Q: The target is a Knr4/Smi1-like domain-containing protein from Bacillales: MQSNQEVLTEARLQVFERIIGVQLPNHYRDFLLRYNGGYPKPYYFIISEGQGKGMVNIFYGIGGMYDNLDKKIDIFDDILNAGFLPIADDSGGNQICIGLTEKCFGNIYFGIHDEDTEDMDNMYFISENFKVFLENLYDDTEE

The starting binder is a nanobody, numbered sequentially along its chain: DVQLQASGGGSVQAGGSLRLSCVASQNLFSDAEVGWYRQVPGSQRERVALIVGKLEFYAGSVEGRFTISRDNAKNSIYLQMNNLKPEDSAVYYCRAEDGGDYWGQGTQVTVSS

Predicted starting complex, target first:
Amino acid sequence: MQSNQEVLTEARLQVFERIIGVQLPNHYRDFLLRYNGGYPKPYYFIISEGQGKGMVNIFYGIGGMYDNLDKKIDIFDDILNAGFLPIADDSGGNQICIGLTEKCFGNIYFGIHDEDTEDMDNMYFISENFKVFLENLYDDTEE
Amino acid sequence: DVQLQASGGGSVQAGGSLRLSCVASQNLFSDAEVGWYRQVPGSQRERVALIVGKLEFYAGSVEGRFTISRDNAKNSIYLQMNNLKPEDSAVYYCRAEDGGDYWGQGTQVTVSS
């Protein structure tokens, strides 16, 4: 049994990859095929000593859902043109991104997009790949 | 010959809570990707909640209201459903994937306004 809204096919994923001109990093690709976005728990991550912690609101999916990758690459075309794919946001609209160029392929970054610089200078390196990023999400609740 | 047995469904008024259980006949859940799905007649099944390793993933329609959990000692997974809405009415199915693909028989949840 499958849901058109929740299940991503290999064929549809390849259409998206053709649109952006690159095959996605394997761990992120597997995530999309198996889960196709959603709300994680836990959802905190460390940005840096100076910036402190961030949080994942939602991972984007491919398809008819409201928070979809096709819409996000259109909204954040500056990020895509800089060689990054926005894959999730935080509650403030900042973007969690995965690198698409040879030098940063598969690396995870946090971008403070409403800073006005030439934008990608504000990309903070978070993790070597998507699998490590997910493994390092944590719960910051107190008793 | 692994069997998944789902239970805990029933009728409740909106705002109420239910806890679904799914028991495996063998030690299945400790290494499996596990989750709950639901289906309304005439629609395709939709994903509700999943556990992958230590991560949980939720559909937006249930986020903040439903909690999935796993108890390996009892070969069981659960879905705690709080603040239920009429839109949550469906047959709920548990699933496990560990080389094979295993589904429970379903348990009906009915939420009246």

A: All structures and outcomes here are model predictions, untested by experiment.

Q: In the binder's CDR2, Leu55 rests against target Pro42, Leu134 and Leu137, Tyr58 forms a backbone hydrogen bond with target Tyr39, and Ala59 grazes that tyrosine. Does L55F/Y58R/A59V bind less well than the starting baseline?

A: Yes, far less well in the prediction. The variant has no reliable placement on the target. Larger side chains or the added charge may disturb CDR2, but no one replacement can be blamed.

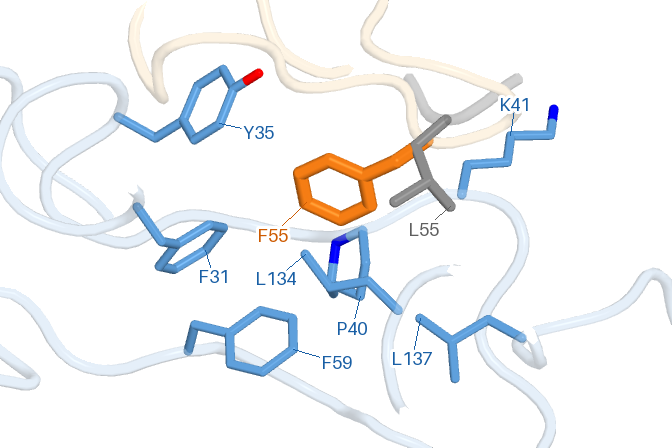
L55F near target Pro40, Leu134 and Leu137, with the old side chain gray, the new one orange and target residues blue. Dashes in these pictures mark polar contacts in a single prediction; the discussion ignores those that don't recur across predictions.

Q: Binder Phe57, also in CDR2, contacts target Phe31, Pro40 and Phe59. Would F57N be a gain or a loss?

A: A predicted loss, with no convincing bound arrangement. A small polar amide is probably a poor partner for these nonpolar rings.

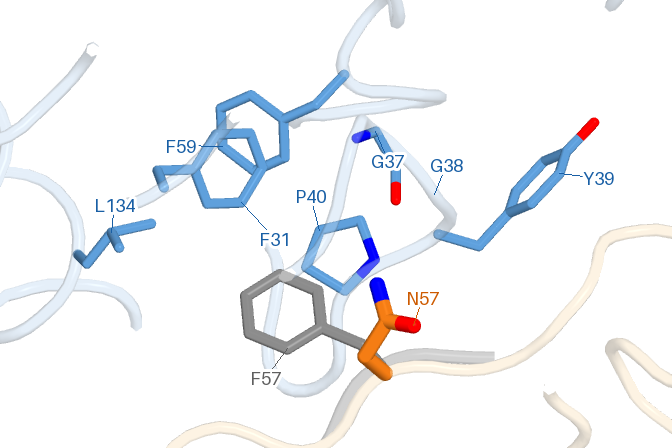
F57N overlaid on the baseline pose, near target Phe31, Pro40 and Phe59.

Q: What would you expect from F57L at that same nonpolar patch?

A: Expect much stronger binding, and this design becomes the baseline. Leu57 keeps target Phe31 and Pro40 and trades Phe59 for Tyr35. Binder Leu55 moves from target Pro42 and Leu137 to Pro40, while binder Glu56 gains contact with target Lys41. Leucine stays hydrophobic but is smaller than phenylalanine, which may let CDR2 settle more comfortably.

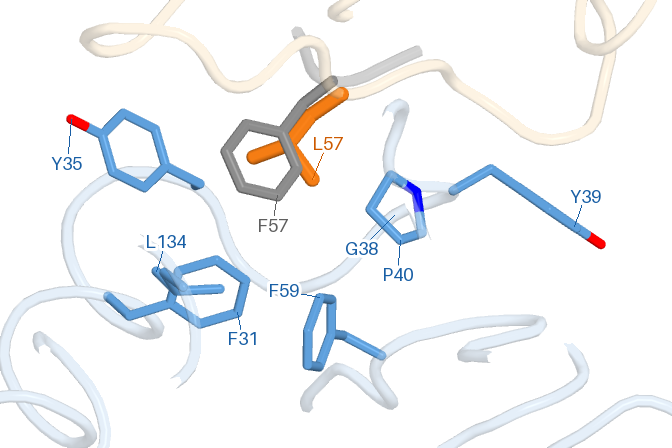
F57L among target Phe31, Tyr35, Pro40 and Phe59.

Q: Binder Leu50, in CDR2, lies against target Tyr35. Explain what L50K does to binding.

A: It severely impairs predicted binding, and the complex becomes uncertain. The likely trouble is a positive charge that is costly to shield from water and sits near target Arg34.

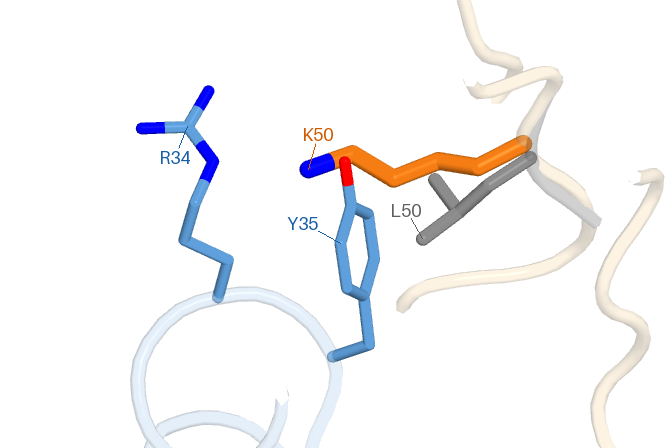
L50K beside target Arg34 and Tyr35.

Q: Binder Leu57 touches target Phe31, Tyr35 and Pro40. Would L57V be a stronger or a weaker candidate?

A: Weaker, the model suggests. Val57 touches target Tyr35 and Gly38 but misses Phe31 and Pro40, probably because it is too short. In CDR1, binder Glu33 gains packing against target Arg34 but loses its hydrogen bond to Tyr35.

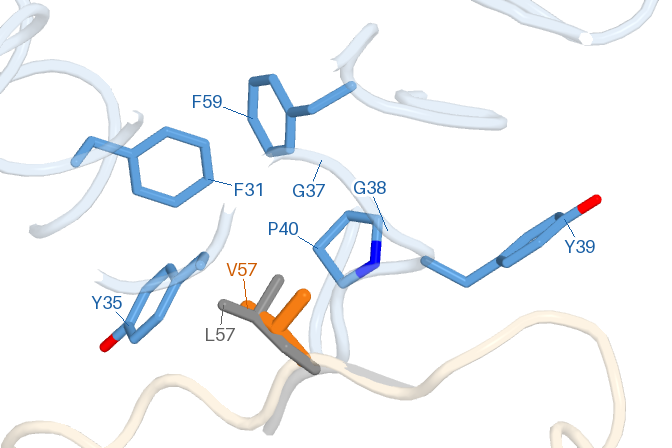
L57V near target Phe31, Tyr35, Gly38 and Pro40.

Q: Besides Leu57 on its patch, CDR2 has Val52 against target Tyr35, and Glu56 both leaning on target Lys41 and pairing with its backbone. Does V52Y/E56D/L57M bind less well than the baseline?

A: Yes, it is predicted to. Tyr52 still meets target Tyr35, and Met57 keeps leucine's partners while adding Gly38, Tyr39 and Phe59. However, the shorter Asp56 retains only the backbone bond, and binder Glu33 loses its hydrogen bond to target Tyr35. The cause cannot be isolated, but wider contact evidently need not mean a better fit.

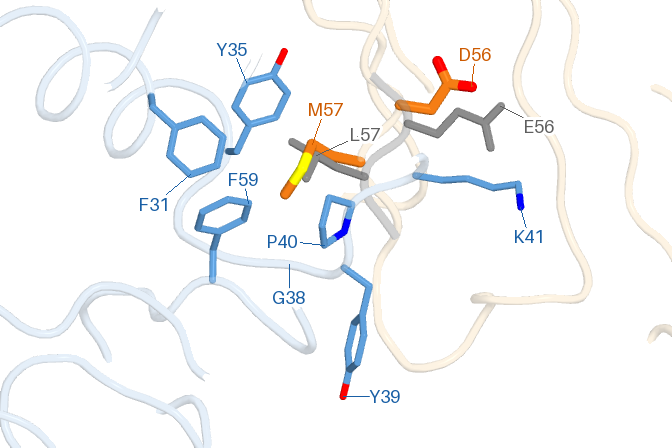
L57M and E56D near target Phe31, Tyr35, Pro40 and Lys41.

Q: Binder Val52 meets target Tyr35, Leu55 meets Pro40 and Leu134, and Leu57 meets Phe31, Tyr35 and Pro40. Would V52T/L55F/L57G be a gain or a loss?

A: A large predicted loss, without a dependable binding mode. Glycine removes the side chain at a sensitive position, which may be enough, though the polar threonine and bulky phenylalanine could contribute.

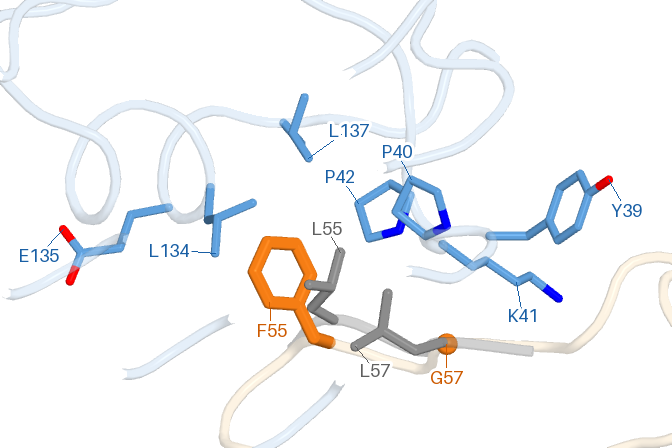
L55F and L57G near target Pro40, Pro42, Leu134 and Leu137.

Q: Binder Glu33 and Glu97, the latter in CDR3, both form salt bridges with target Arg34. Glu33 also hydrogen-bonds to target Tyr35 and, like Leu50, lies against it. What would you expect from E33R/L50V/E97G?

A: Expect much weaker binding. The model cannot place this variant with confidence. Both acidic partners of target Arg34 are gone and one is now positive, so repulsion is a plausible cause, although the replacements are not separated.

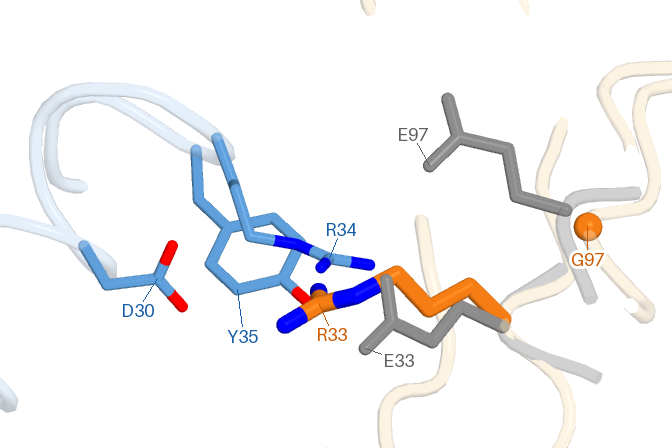
E33R and E97G overlaid on the baseline pose, near target Asp30, Arg34 and Tyr35.

Q: Binder Glu33, Val52 and Leu57 all touch target Tyr35, among their other contacts. Explain what E33D/V52A/L57I does.

A: It impairs predicted binding. Asp33 keeps the salt bridge to target Arg34 but loses Tyr35, Ala52 only brushes that ring, and Ile57 contacts Phe31, Gly38 and Pro40 without it. Binder Ala59 picks up target Gln5. The combined retreat from Tyr35 may account for the decline.

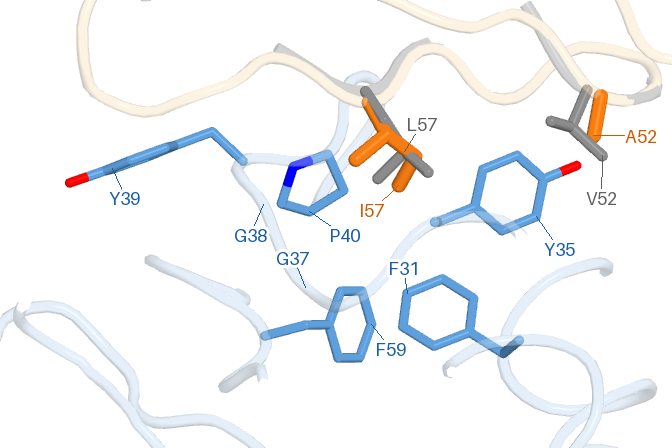
L57I and V52A near target Phe31, Tyr35, Gly38 and Pro40.

Q: Would L57I alone, in place of the leucine touching target Phe31, Tyr35 and Pro40, be a stronger or a weaker candidate?

A: Weaker, by the prediction. Ile57 contacts only target Phe31 and Gly38. Isoleucine matches leucine in size but branches next to the backbone, as valine does, so shape seems to matter here.

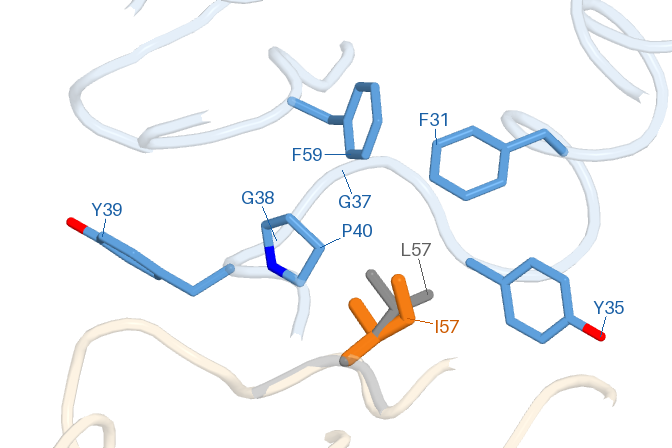
L57I near target Phe31, Tyr35, Gly38 and Pro40.

Q: L50G removes a binder side chain that lies against target Tyr35. Does it bind less well than the baseline?

A: No, about as well in the model, and the baseline stays. Gly50 hardly reaches the ring, but the backbone of binder Ile51 gains a hydrogen bond to it, and binder Glu33 packs against target Arg34. These may compensate. The lysine tried here therefore probably suffers from what it adds more than from the missing leucine.

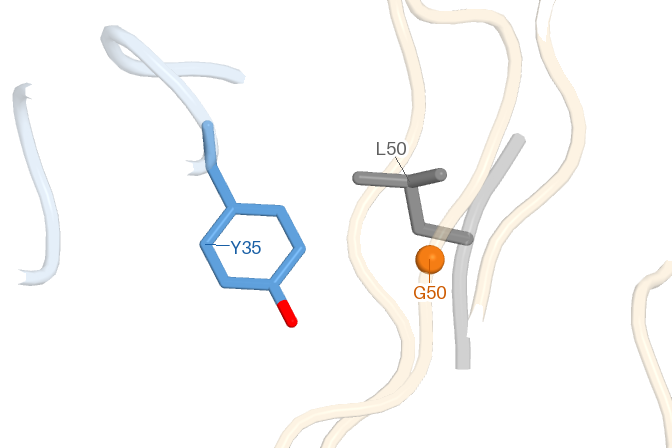
L50G beside target Tyr35.

Q: Binder Leu57 sits on its nonpolar patch, Tyr58 pairs with the backbone of target Tyr39, and Ala59 grazes that residue. Would L57T/Y58R/A59S be a gain or a loss?

A: A heavy predicted loss, with no trustworthy complex. Threonine is polar and branches like valine, so it probably suits the patch poorly. Y58R appears in two much weaker designs, but never alone, so its share is unknown.

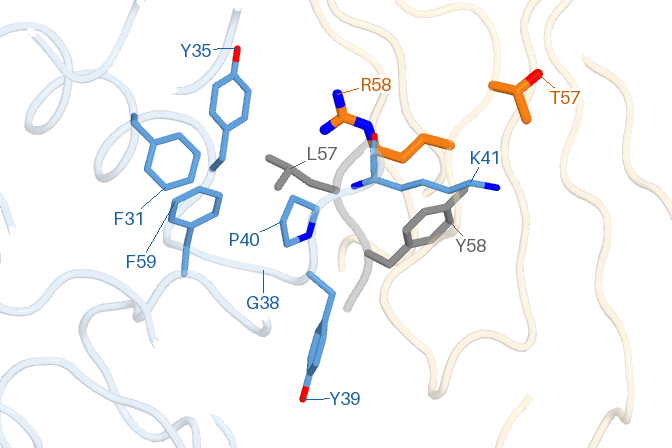
L57T and Y58R overlaid on the baseline pose, near target Phe31, Tyr39, Pro40 and Lys41.

Q: Binder Val52 touches target Tyr35, Glu97 forms a salt bridge with target Arg34, and Gly100 in CDR3 has no lasting contact. What would you expect from V52A/E97D/G100R?

A: Expect stronger binding, and all three replacements join Leu57 in the new baseline. Ala52 and Asp97 only skim their former partners, and Arg100 makes no steady contact. The contacts do not explain the gain, and no single replacement can be credited.

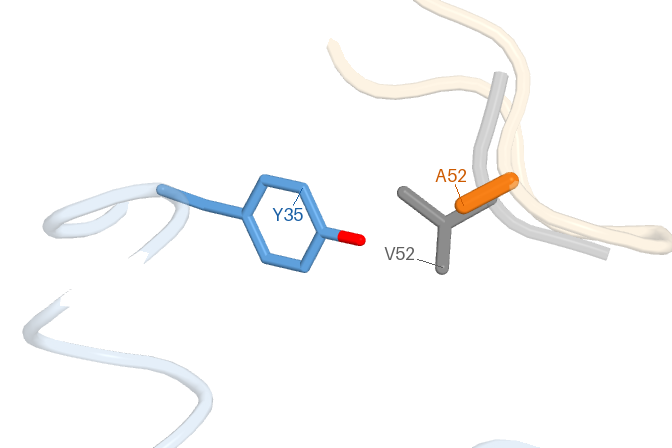
V52A beside target Tyr35.

Q: Binder Glu33 bonds with target Arg34 and Tyr35, Leu50 touches Tyr35, and Glu56 holds Lys41 through packing and a backbone bond. Explain what E33V/L50W/E56D does.

A: It impairs predicted binding, and the binder shifts. Val33 touches both partners but loses the salt bridge and hydrogen bond, while Asp56 keeps only its backbone bond. Trp50 spreads over target Gln5, Tyr35 and Gly38 and hydrogen-bonds to the Tyr35 backbone. Binder Ala52 gains contact with that tyrosine, but framework Arg47 loses its bond to the backbone of target Gly37. The added packing apparently does not repay what is lost.

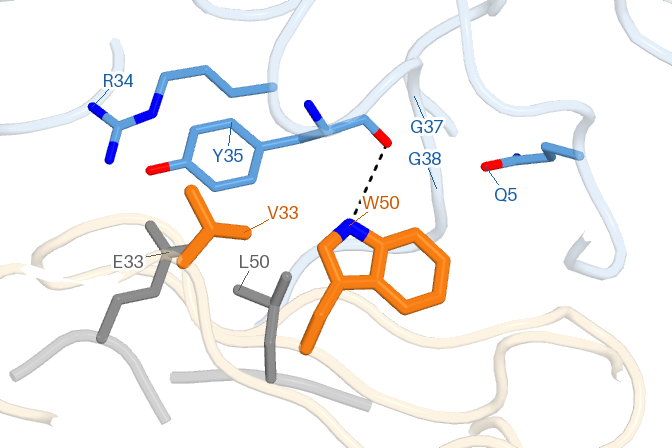
L50W and E33V near target Gln5, Arg34, Tyr35 and Gly38.

Q: Binder Leu55 contacts target Pro40 and Leu134, Leu57 covers Phe31, Tyr35, Gly38 and Pro40, and Ala59 grazes Tyr39. Would L55N/L57F/A59T be a stronger or a weaker candidate?

A: Much weaker, it seems, as no credible complex is predicted. It reverses the favorable F57L replacement and puts a polar amide against nonpolar partners. Both could hurt, and the effect of Thr59 is unresolved.

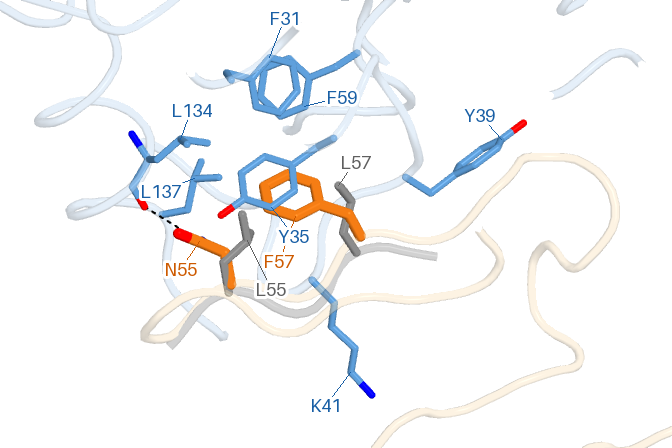
L57F and L55N near target Phe31, Tyr35, Leu134 and Leu137.

Q: Binder Glu56 lies along target Lys41 and pairs with its backbone. Does E56R bind less well than the baseline?

A: Yes, less well in the prediction. Arg56 keeps both contacts, and binder Ala52 gains packing on target Tyr35. Charge is the likely explanation, since a positive side chain replaces a negative one beside a lysine.

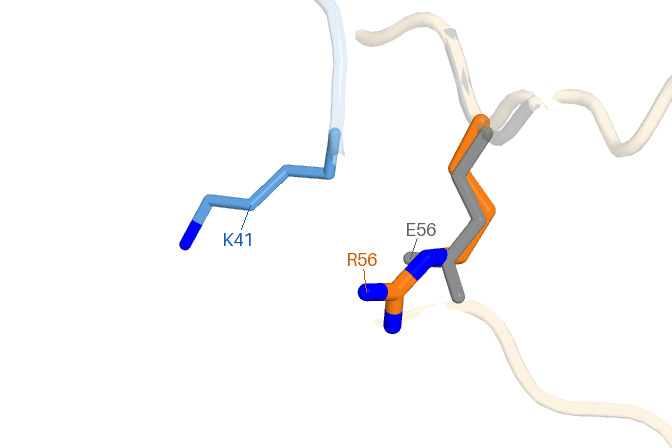
E56R beside target Lys41.

Q: Binder Ser30, in CDR1, has no persistent target contact. Would S30T be a gain or a loss?

A: Neither, as modelled, so the baseline stays. Thr30 also makes no lasting contact, though binder Ala52 gains packing on target Tyr35. A conservative change away from the interface plausibly matters little.

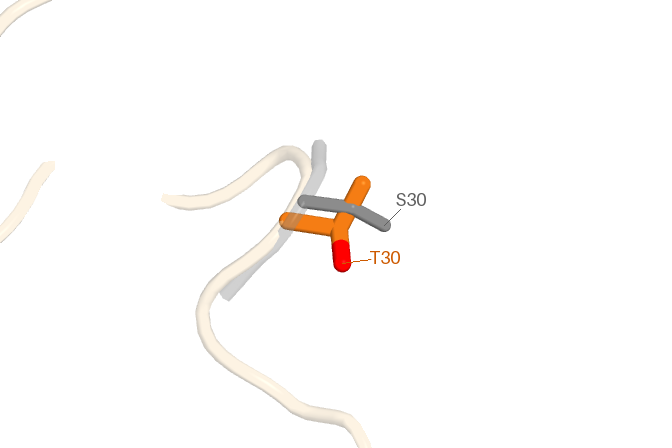
S30T, with no target residue close enough to be drawn.

Q: Which design is best overall?

A: The one carrying V52A/F57L/E97D/G100R. Its predicted binding is far better than that of the start, with moderate confidence in the interface.

Its sequence is: DVQLQASGGGSVQAGGSLRLSCVASQNLFSDAEVGWYRQVPGSQRERVALIAGKLELYAGSVEGRFTISRDNAKNSIYLQMNNLKPEDSAVYYCRADDGRDYWGQGTQVTVSS

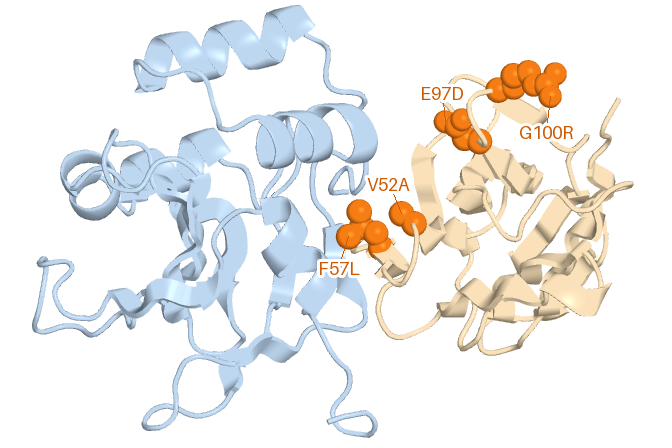
The final complex, with the target pale blue, the binder pale orange and side chains that differ from the start as orange spheres.

Q: What does this target want from a binder?

A: The predictions favor leucine at binder position 57, against Phe31 and Tyr35 of a target helix and Gly38 and Pro40 of the adjoining strand. Phenylalanine, isoleucine, valine and asparagine all fare worse. Around it, binder Glu56 and Tyr58 pair their backbones with target Lys41 and Tyr39, and Leu55 provides a hydrophobic contact with Pro40 and Leu134.

They also favor keeping binder Glu33, an acid long enough to engage both target Arg34 and Tyr35, although it changes only in combinations, as do Leu55 and Tyr58. The framework contributes too, with Arg47 bonding to the backbone of target Tyr35 and Gly37, Glu46 touching Gln5, and Glu63 touching Tyr39.

Binder position 50 accepts leucine or glycine, and the best design manages with alanine at 52 and no salt bridge from 97. The predictions argue against positive charge at 50 or 56, probably also at 33, and against polar or beta-branched side chains at 57.